The target is an FeS cluster biogenesis domain-containing protein from Bacillota. Its site consists mostly of loops, alongside a helical stretch and phenylalanines on strands.

Target sequence: MKITVTDDAAKKLQRYTDDSNAVLLLDFDDGVGALSKVGVCSLNSDFRILVVSKDMDYKKDYNEVIDSNIGKFYYKGYSKMYMDDNMKISLNTNNSLLRLTGDNSGELMPALSIQDFR

The starting binder is a nanobody (VHH): AVQLQASGGGFVQPGGSLRLSCAASGFTFGIDIMGWFRQAPGKEREFVSAIKLKSGTTYYADSVKGRFTISRDNSKNTVYLQMNSLRAEDTATYYCAALLRRPASEGYYRLYWGQGTQVTVSS

Folding the sequences together gives this model.
Amino acid sequence: MKITVTDDAAKKLQRYTDDSNAVLLLDFDDGVGALSKVGVCSLNSDFRILVVSKDMDYKKDYNEVIDSNIGKFYYKGYSKMYMDDNMKISLNTNNSLLRLTGDNSGELMPALSIQDFR
Amino acid sequence: AVQLQASGGGFVQPGGSLRLSCAASGFTFGIDIMGWFRQAPGKEREFVSAIKLKSGTTYYADSVKGRFTISRDNSKNTVYLQMNSLRAEDTATYYCAALLRRPASEGYYRLYWGQGTQVTVSS
Repeated sequence: MKITVTDDAAKKLQRYTDDSNAVLLLDFDDGVGALSKVGVCSLNSDFRILVVSKDMDYKKDYNEVIDSNIGKFYYKGYSKMYMDDNMKISLNTNNSLLRLTGDNSGELMPALSIQDFR
Repeated sequence: AVQLQASGGGFVQPGGSLRLSCAASGFTFGIDIMGWFRQAPGKEREFVSAIKLKSGTTYYADSVKGRFTISRDNSKNTVYLQMNSLRAEDTATYYCAALLRRPASEGYYRLYWGQGTQVTVSS
């Protein structure tokens, strides 16, 4: 699996990739895990970018890694079934929000939010 | 009314077997993925197994690989979880889940949960 981050999307993530203590997670928020926003009773599930510190116990749930041109994204290993082998993070020029797409799946998330837990 | 009906739980001794079923009804769009999660008292809900209904591709948590088998019957929108060589650590409420990928105009993802079925493994 691979993520390609476009130059304009990478600029929005630069404050996190410049922090050597920061770890990026690609999160499908299905209500599972301590960092879940929605809980297991919600019907809505979204992809998110989470920013955590290296000292946080994120590897318990986010136990697999995807390489990208800006570094590593950790993810919940079973959530690969919701993803594509080749994904892209880009900037939507209409609203300046991040967008997640896959080569085979098309648009995975039109507004890919960032949540910072550092 | 959208419904996931899970069944097949029960009380079993270590080393025993159970077969769970989950039947889906009331869905107006096709279900992409069905699967199983489990939750023991005082613990977080954790992934067990899932299957892509069209391709038949299966996924297993490491803790159940080689002991559990997920299968499907697309004519009934039903999945089965065959649980063999059960251990005390498999004791939990097992929840069926269904994931729908929807058109953008209706939201991108809907994840539906069943009510759960209890599996108890004790000597």

Nothing here has been measured; every structure and outcome is a computed prediction. Numbering is sequential along each chain and follows no antibody scheme. Each variant is made from and compared with the parent, meaning the best design so far. The nanobody's variable loops are called CDR1, CDR2 and CDR3.

Q: Is the p.Tyr109Arg + p.Leu111Ala variant predicted to bind the target more tightly than the parent?

A: No; predicted binding is far weaker. In the parent's CDR3, Tyr109 lies against target Phe28, Ser45, Phe47 and Leu108 and hydrogen-bonds to the Leu108 backbone. Binder Leu111 touches target Asp30 and pairs backbones with Leu43. The variant cannot be placed reliably. Putting a charge among nonpolar side chains is a plausible cost, but the replacements are not tested separately.

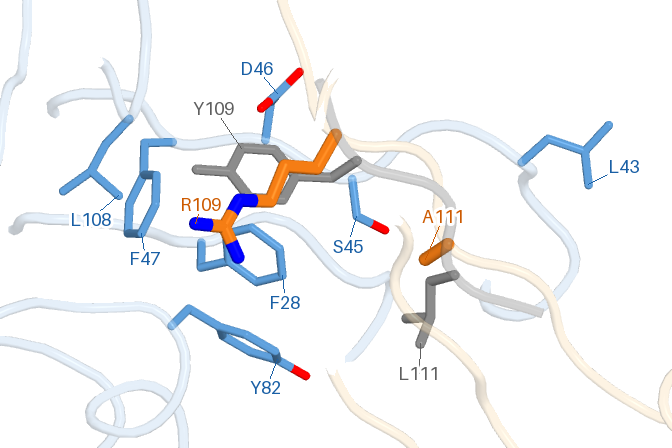
Close-up of p.Tyr109Arg + p.Leu111Ala, with old side chains gray, new ones orange, and target residues, including Phe28, Leu43 and Phe47, blue. Each close-up shows one of several predicted models, with close polar atoms joined by dashes; the discussion ignores those that don't recur across predictions.

Q: Is predicted binding preserved in p.Tyr59Glu + p.Arg101Tyr?

A: Yes, essentially preserved, and the parent stays. In CDR2, Glu59 keeps tyrosine's contacts with target Lys80 and Met81 and adds a salt bridge to that lysine. In CDR3, Tyr101 retains arginine's hydrogen bond to the target backbone at Glu107 but not at Ser105. Binder Tyr109 also loses its bond to target Leu108. Gains and losses may cancel.

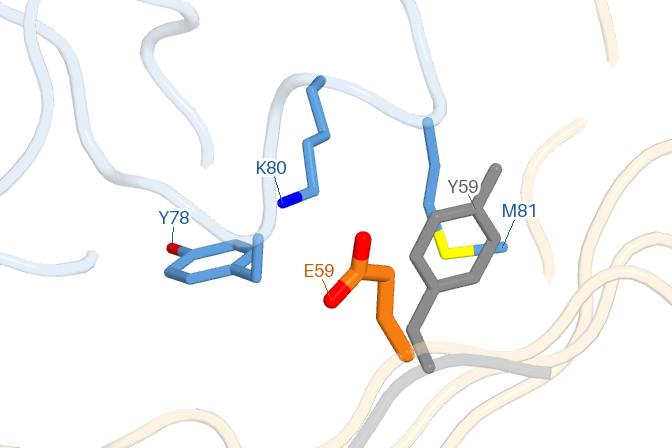
The p.Tyr59Glu replacement beside target Tyr78, Lys80 and Met81.

Q: Rank p.Ile33Trp against the parent: which is expected to bind more strongly?

A: Neither; they look equivalent, so isoleucine is kept. Both side chains at this CDR1 position rest on target Met81 and Tyr82. The larger ring finds no new partner, suggesting that isoleucine already supplies the nonpolar surface this helix can use.

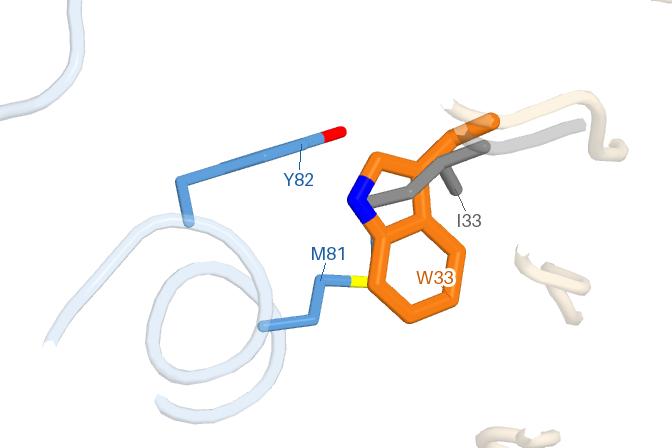
The p.Ile33Trp replacement with target Met81 and Tyr82.

Q: Is the nanobody a worse binder after p.Arg101Lys?

A: No, it is predicted to bind about the same. Lysine keeps the positive charge and the hydrogen bond to the target Glu107 backbone. The bond to target Ser105 disappears, as does that between binder Arg110 and target Asn44, so neither seems decisive here. The parent is unchanged.

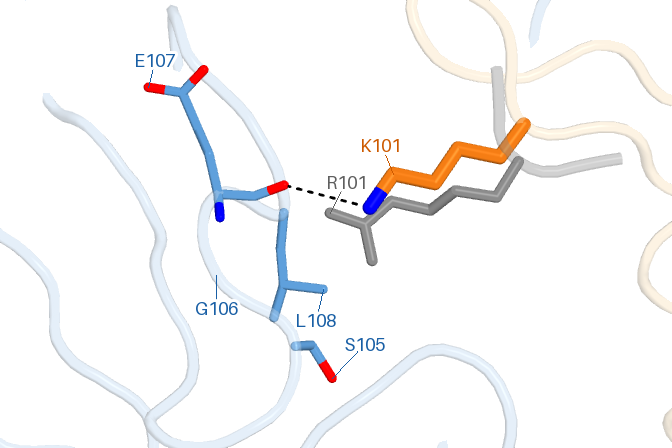
The p.Arg101Lys replacement along the target loop from Ser105 to Leu108.

Q: Does p.Tyr108Val bind more tightly than the parent in the model?

A: No, predicted binding is essentially unchanged. Binder Tyr108, in CDR3, hydrogen-bonds to target Glu107 and leans on it and Pro110. Valine meets target Leu108 instead, while binder Tyr109 loses its bond to that residue's backbone. The ring appears dispensable, though valine is not adopted.

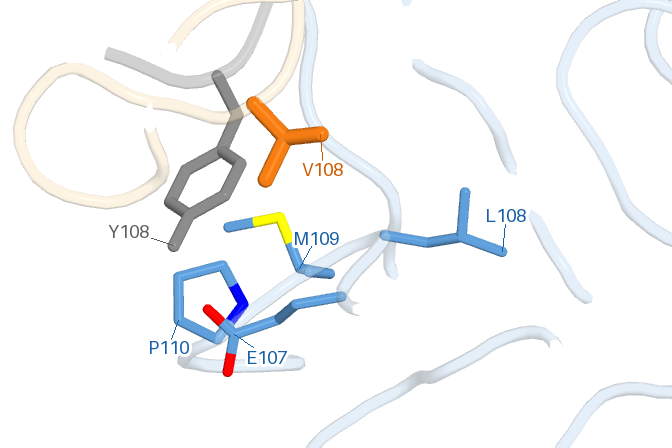
The p.Tyr108Val replacement with target Glu107, Leu108 and Pro110.

Q: Does the p.Tyr108Thr variant preserve modelled binding?

A: Yes, at about the parent's level, and it is not carried forward. Threonine gives up tyrosine's hold on target Glu107 and only grazes Ser45, Asp46, Met109 and Pro110. Hydrogen bonds from binder Tyr109 to target Leu108 and from binder Arg110 to target Asn44 also go. Evidently a contact can appear in a model yet contribute little overall.

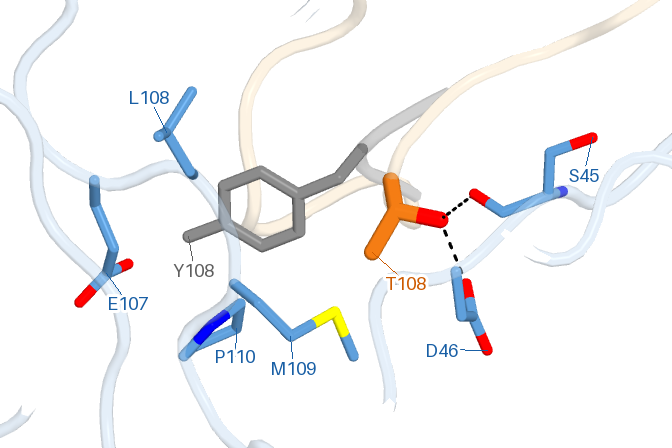
The p.Tyr108Thr replacement among target Ser45, Asp46, Met109 and Pro110.

Q: Which is predicted to bind more strongly, p.Tyr108Ala + p.Tyr109Phe or the parent?

A: Neither stands out, so the parent remains. Ala108 loses tyrosine's contacts and just brushes target Asp46. Phe109 stays against target Phe28, Phe47 and Leu108, exchanging the hydrogen bond to Leu108 for backbone pairing with Ser45. Binder Arg101 also settles against target Ser105. At least in this combination, the ring at 109 manages without its hydroxyl.

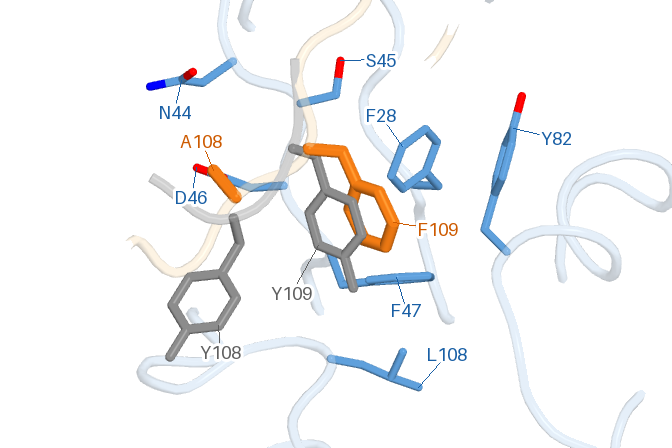
The p.Tyr108Ala + p.Tyr109Phe replacements with target Phe28, Ser45, Phe47 and Leu108.

Q: Does p.Leu99Phe + p.Tyr108Gly make a worse binder than the parent?

A: No, it is predicted to bind better, and it becomes the parent. In CDR3, Phe99 contacts target Phe28 and Tyr82 as leucine does, while Gly108 trades tyrosine's contacts for a backbone hydrogen bond with target Leu108.

Nearby contacts shift too. Binder Arg102 meets target Asn44 and forms a salt bridge with Asp46, and binder Ala104 reaches target Glu107. Binder Tyr109 gives up its packing against target Ser45 and Phe47 and its bond to Leu108. Glycine's flexibility may let the loop reseat, and phenylalanine may suit its aromatic neighbours, but neither replacement can be credited alone.

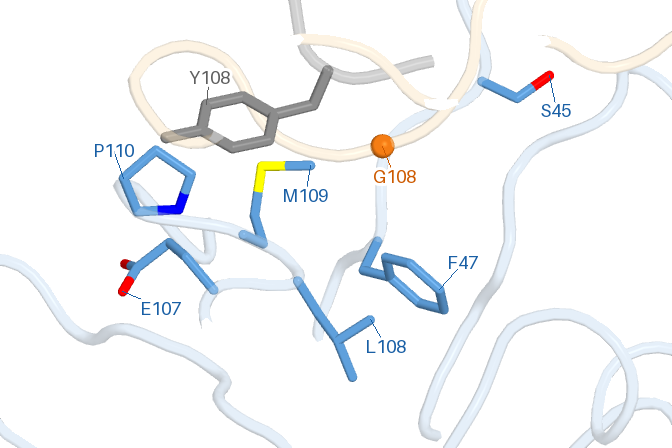
The p.Tyr108Gly replacement with target Glu107, Leu108 and Pro110.

Q: Is p.Tyr109Trp expected to bind more tightly than this new parent?

A: No; predicted binding is weaker, and tyrosine stays. Binder Tyr109 now sits against target Phe28 and Tyr82 and pairs backbones with Ser45. Tryptophan keeps all this, also reaching target Phe47 and hydrogen-bonding to the Tyr82 backbone. The contacts do not explain the decline, although the larger ring may fit less comfortably.

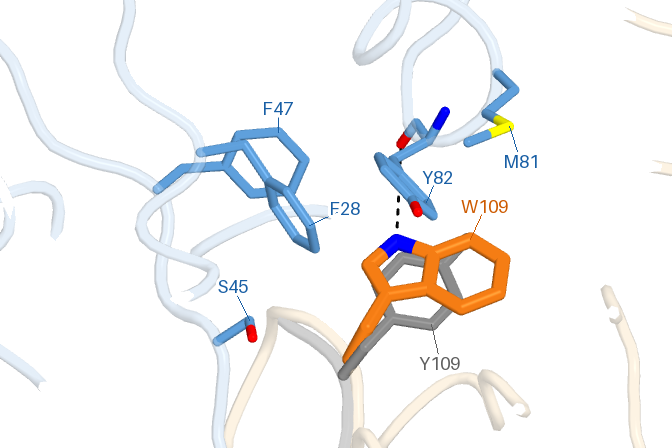
The p.Tyr109Trp replacement with target Phe28, Ser45, Phe47 and Tyr82.

Q: Is computed binding preserved in p.Tyr59Phe?

A: No, it is reduced, and the variant is set aside. In this parent, binder Tyr59 spans target Gly77, Tyr78, Lys80 and Met81, whereas phenylalanine touches only Met81. Without its polar hydroxyl, the ring may sit less well on this part of the target.

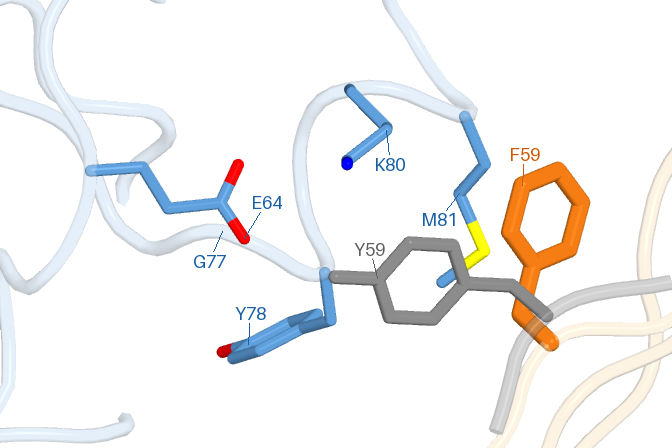
The p.Tyr59Phe replacement with target Gly77, Tyr78, Lys80 and Met81.

Q: Rank p.Arg102Phe + p.Tyr109Val against the parent: which has the stronger predicted binding?

A: The parent, by a wide margin. The variant has no dependable modelled position. Phe102 cannot reproduce arginine's salt bridge to target Asp46, and Val109 has no ring to lay against target Phe28 and Tyr82. Either loss, or both, could be responsible.

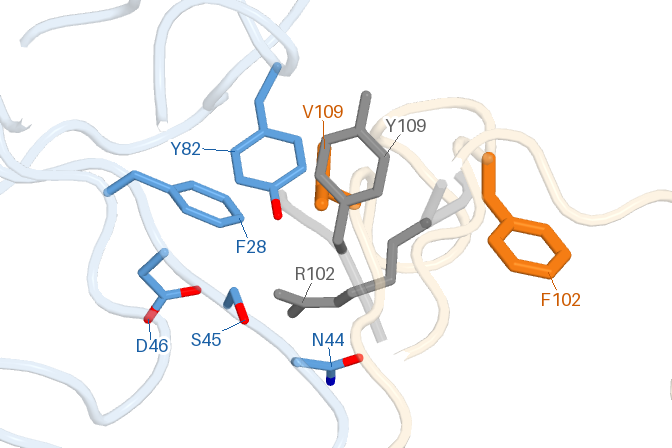
The p.Arg102Phe + p.Tyr109Val replacements with target Phe28, Asn44, Asp46 and Tyr82.

Q: Is the nanobody a worse binder after p.Leu111Ser?

A: No, it is predicted to bind better, and this variant becomes the parent. Serine gives up leucine's contact with target Asp30, keeps the backbone pairing with Leu43, and adds hydrogen bonds to Ser45 and the Ser42 backbone. This target loop seems to reward a polar partner. Elsewhere, binder Tyr112 gains contact with target Leu43, while binder Phe99 parts from target Phe28.

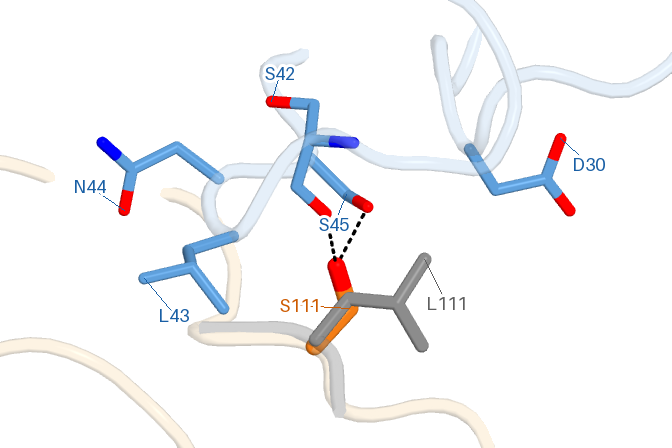
The p.Leu111Ser replacement with target Asp30, Ser42, Leu43 and Ser45.

Q: Does p.Arg110Gly tighten modelled binding?

A: No; it is predicted to weaken it, so arginine stays. In CDR3, Arg110 lies along target Leu43 and hydrogen-bonds to Asn44, while glycine scarcely reaches Leu43. Binder Phe99 regains target Phe28, apparently too little compensation for the missing side chain and perhaps a looser backbone.

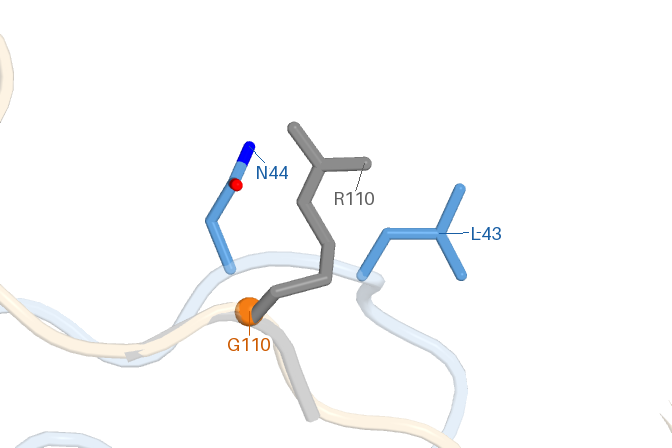
The p.Arg110Gly replacement beside target Leu43 and Asn44.

Q: Is predicted binding preserved in p.Tyr59Thr?

A: Preserved and improved, making this the new parent. Binder Tyr59 by now touches only target Met81, and threonine does likewise. Binder Phe99 recovers target Phe28, while the binder's framework Phe47 loses target Met81. These contacts offer no clear explanation; a compact polar side chain may simply be easier to accommodate than a ring.

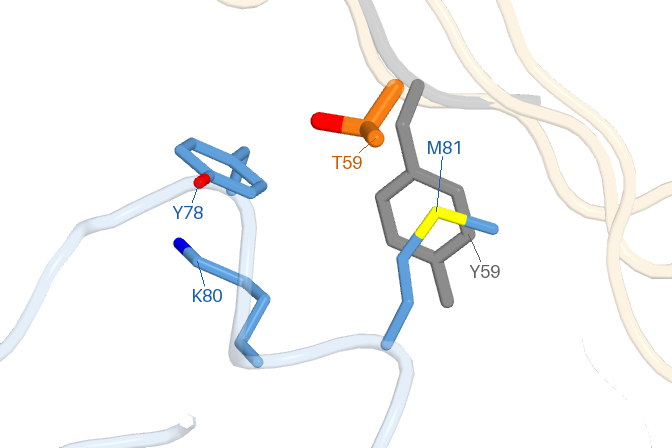
The p.Tyr59Thr replacement with target Tyr78, Lys80 and Met81.

Q: Between p.Tyr109Ile and the parent, which is expected to bind more strongly?

A: The parent, by far. Its Tyr109 rests against target Phe28 and Tyr82 and pairs backbones with Ser45, whereas the isoleucine variant yields no trustworthy arrangement. This lone replacement suggests that hydrophobicity is not enough. A flat, six-membered ring probably fits where a branched side chain cannot.

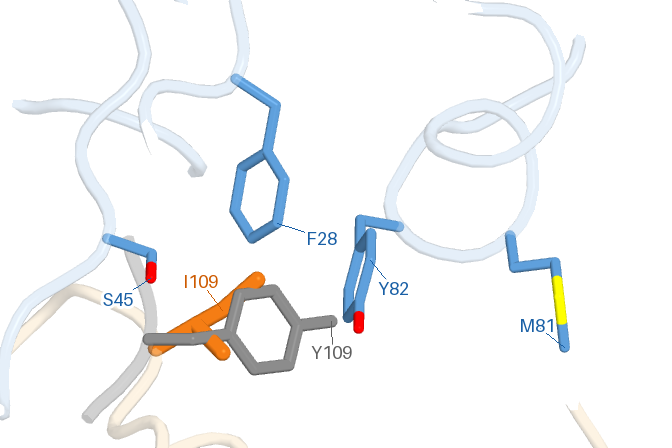
The p.Tyr109Ile replacement with target Phe28, Ser45 and Tyr82.

Q: Does p.Ile51Leu + p.Ser111Pro bind worse than the parent?

A: Yes, it is predicted to bind far worse and is dropped. Either residue at CDR2 position 51 only skims target Met81. Pro111 touches target Asn44 but loses serine's hydrogen bonds to Ser42, Leu43 and Ser45, and binder Phe37 separates from target Tyr78. Proline, lacking both a backbone NH and a hydroxyl, is the likelier cause, though it is not tested alone.

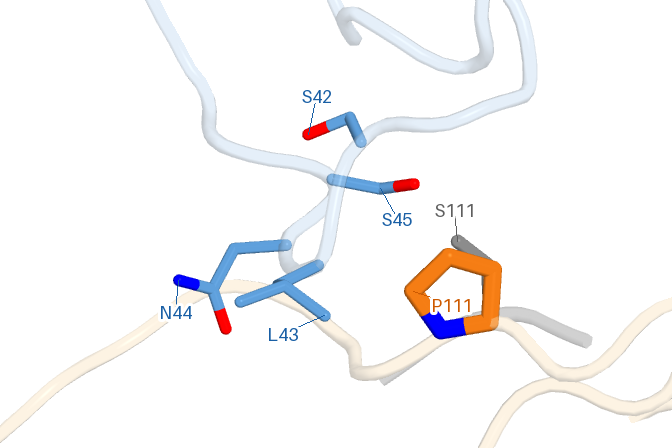
The p.Ser111Pro replacement along target Ser42 to Ser45.

Q: Is p.Ser111Gln computed to bind more tightly than the parent?

A: No, predicted binding is essentially unchanged, and serine is kept. Glutamine preserves the hydrogen bonds to target Ser42, Leu43 and Ser45 and adds packing against Asp30, Ser42 and Leu43. Binder Trp113 closes onto target Val40, while binder Arg102 loses a hydrogen bond to target Asn44. Hydrogen bonding seems to matter more than size at 111.

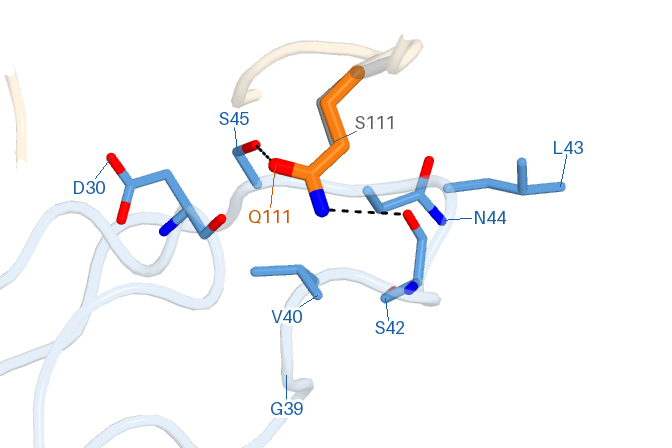
The p.Ser111Gln replacement with target Asp30, Ser42, Leu43 and Ser45.

Q: Is modelled binding preserved in p.Ile33Asp?

A: No, it is greatly reduced, and the parent stands. Binder Ile33 covers target Met81 and Tyr82; with aspartate, the complex is too uncertain to assign contacts. Since tryptophan is tolerated here in an earlier parent, the likely problem is a short, charged side chain facing a largely nonpolar patch.

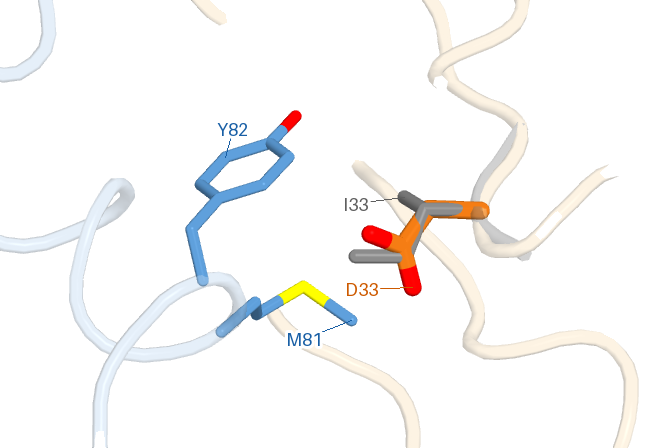
The p.Ile33Asp variant laid onto the parent's pose, with target Met81 and Tyr82.

The best design overall carries p.Tyr59Thr + p.Leu99Phe + p.Tyr108Gly + p.Leu111Ser. It is predicted to bind far better than the starting nanobody, and its interface is modelled with moderate confidence.

Final sequence: AVQLQASGGGFVQPGGSLRLSCAASGFTFGIDIMGWFRQAPGKEREFVSAIKLKSGTTTYADSVKGRFTISRDNSKNTVYLQMNSLRAEDTATYYCAAFLRRPASEGGYRSYWGQGTQVTVSS

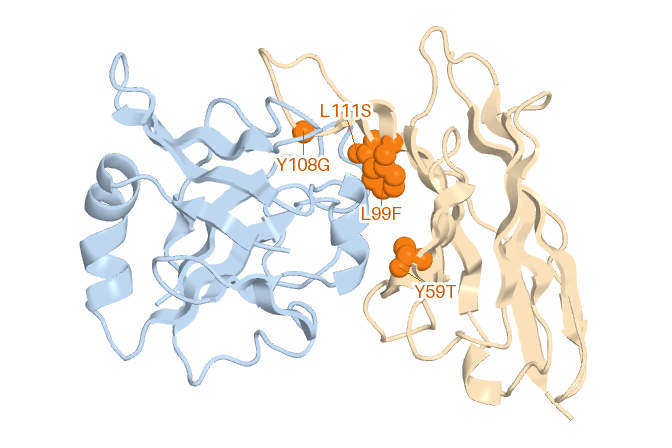
The whole final complex, with the target pale blue, the binder pale orange, and side chains that differ from the start as orange spheres.

Against this target, the predictions favor a CDR3 that combines aromatic packing with hydrogen bonds to the target's loops. Binder position 109 suits tyrosine against target Phe28 and Tyr82, with phenylalanine tolerated in an earlier pairing. Position 111 suits serine or glutamine, which bond to target Ser42 and Ser45 while pairing backbones with Leu43. Binder Arg110 is worth keeping, as perhaps is Arg102 opposite target Asp46. Binder Phe99 and Gly108 are favored as a pair, while position 101 appears more forgiving.

Facing the target helix around Met81, the models favor a nonpolar side chain at binder position 33 and threonine over tyrosine or phenylalanine at 59. They argue against aspartate at 33, tryptophan or nonaromatic residues at 109, glycine at 110 and, probably, proline at 111.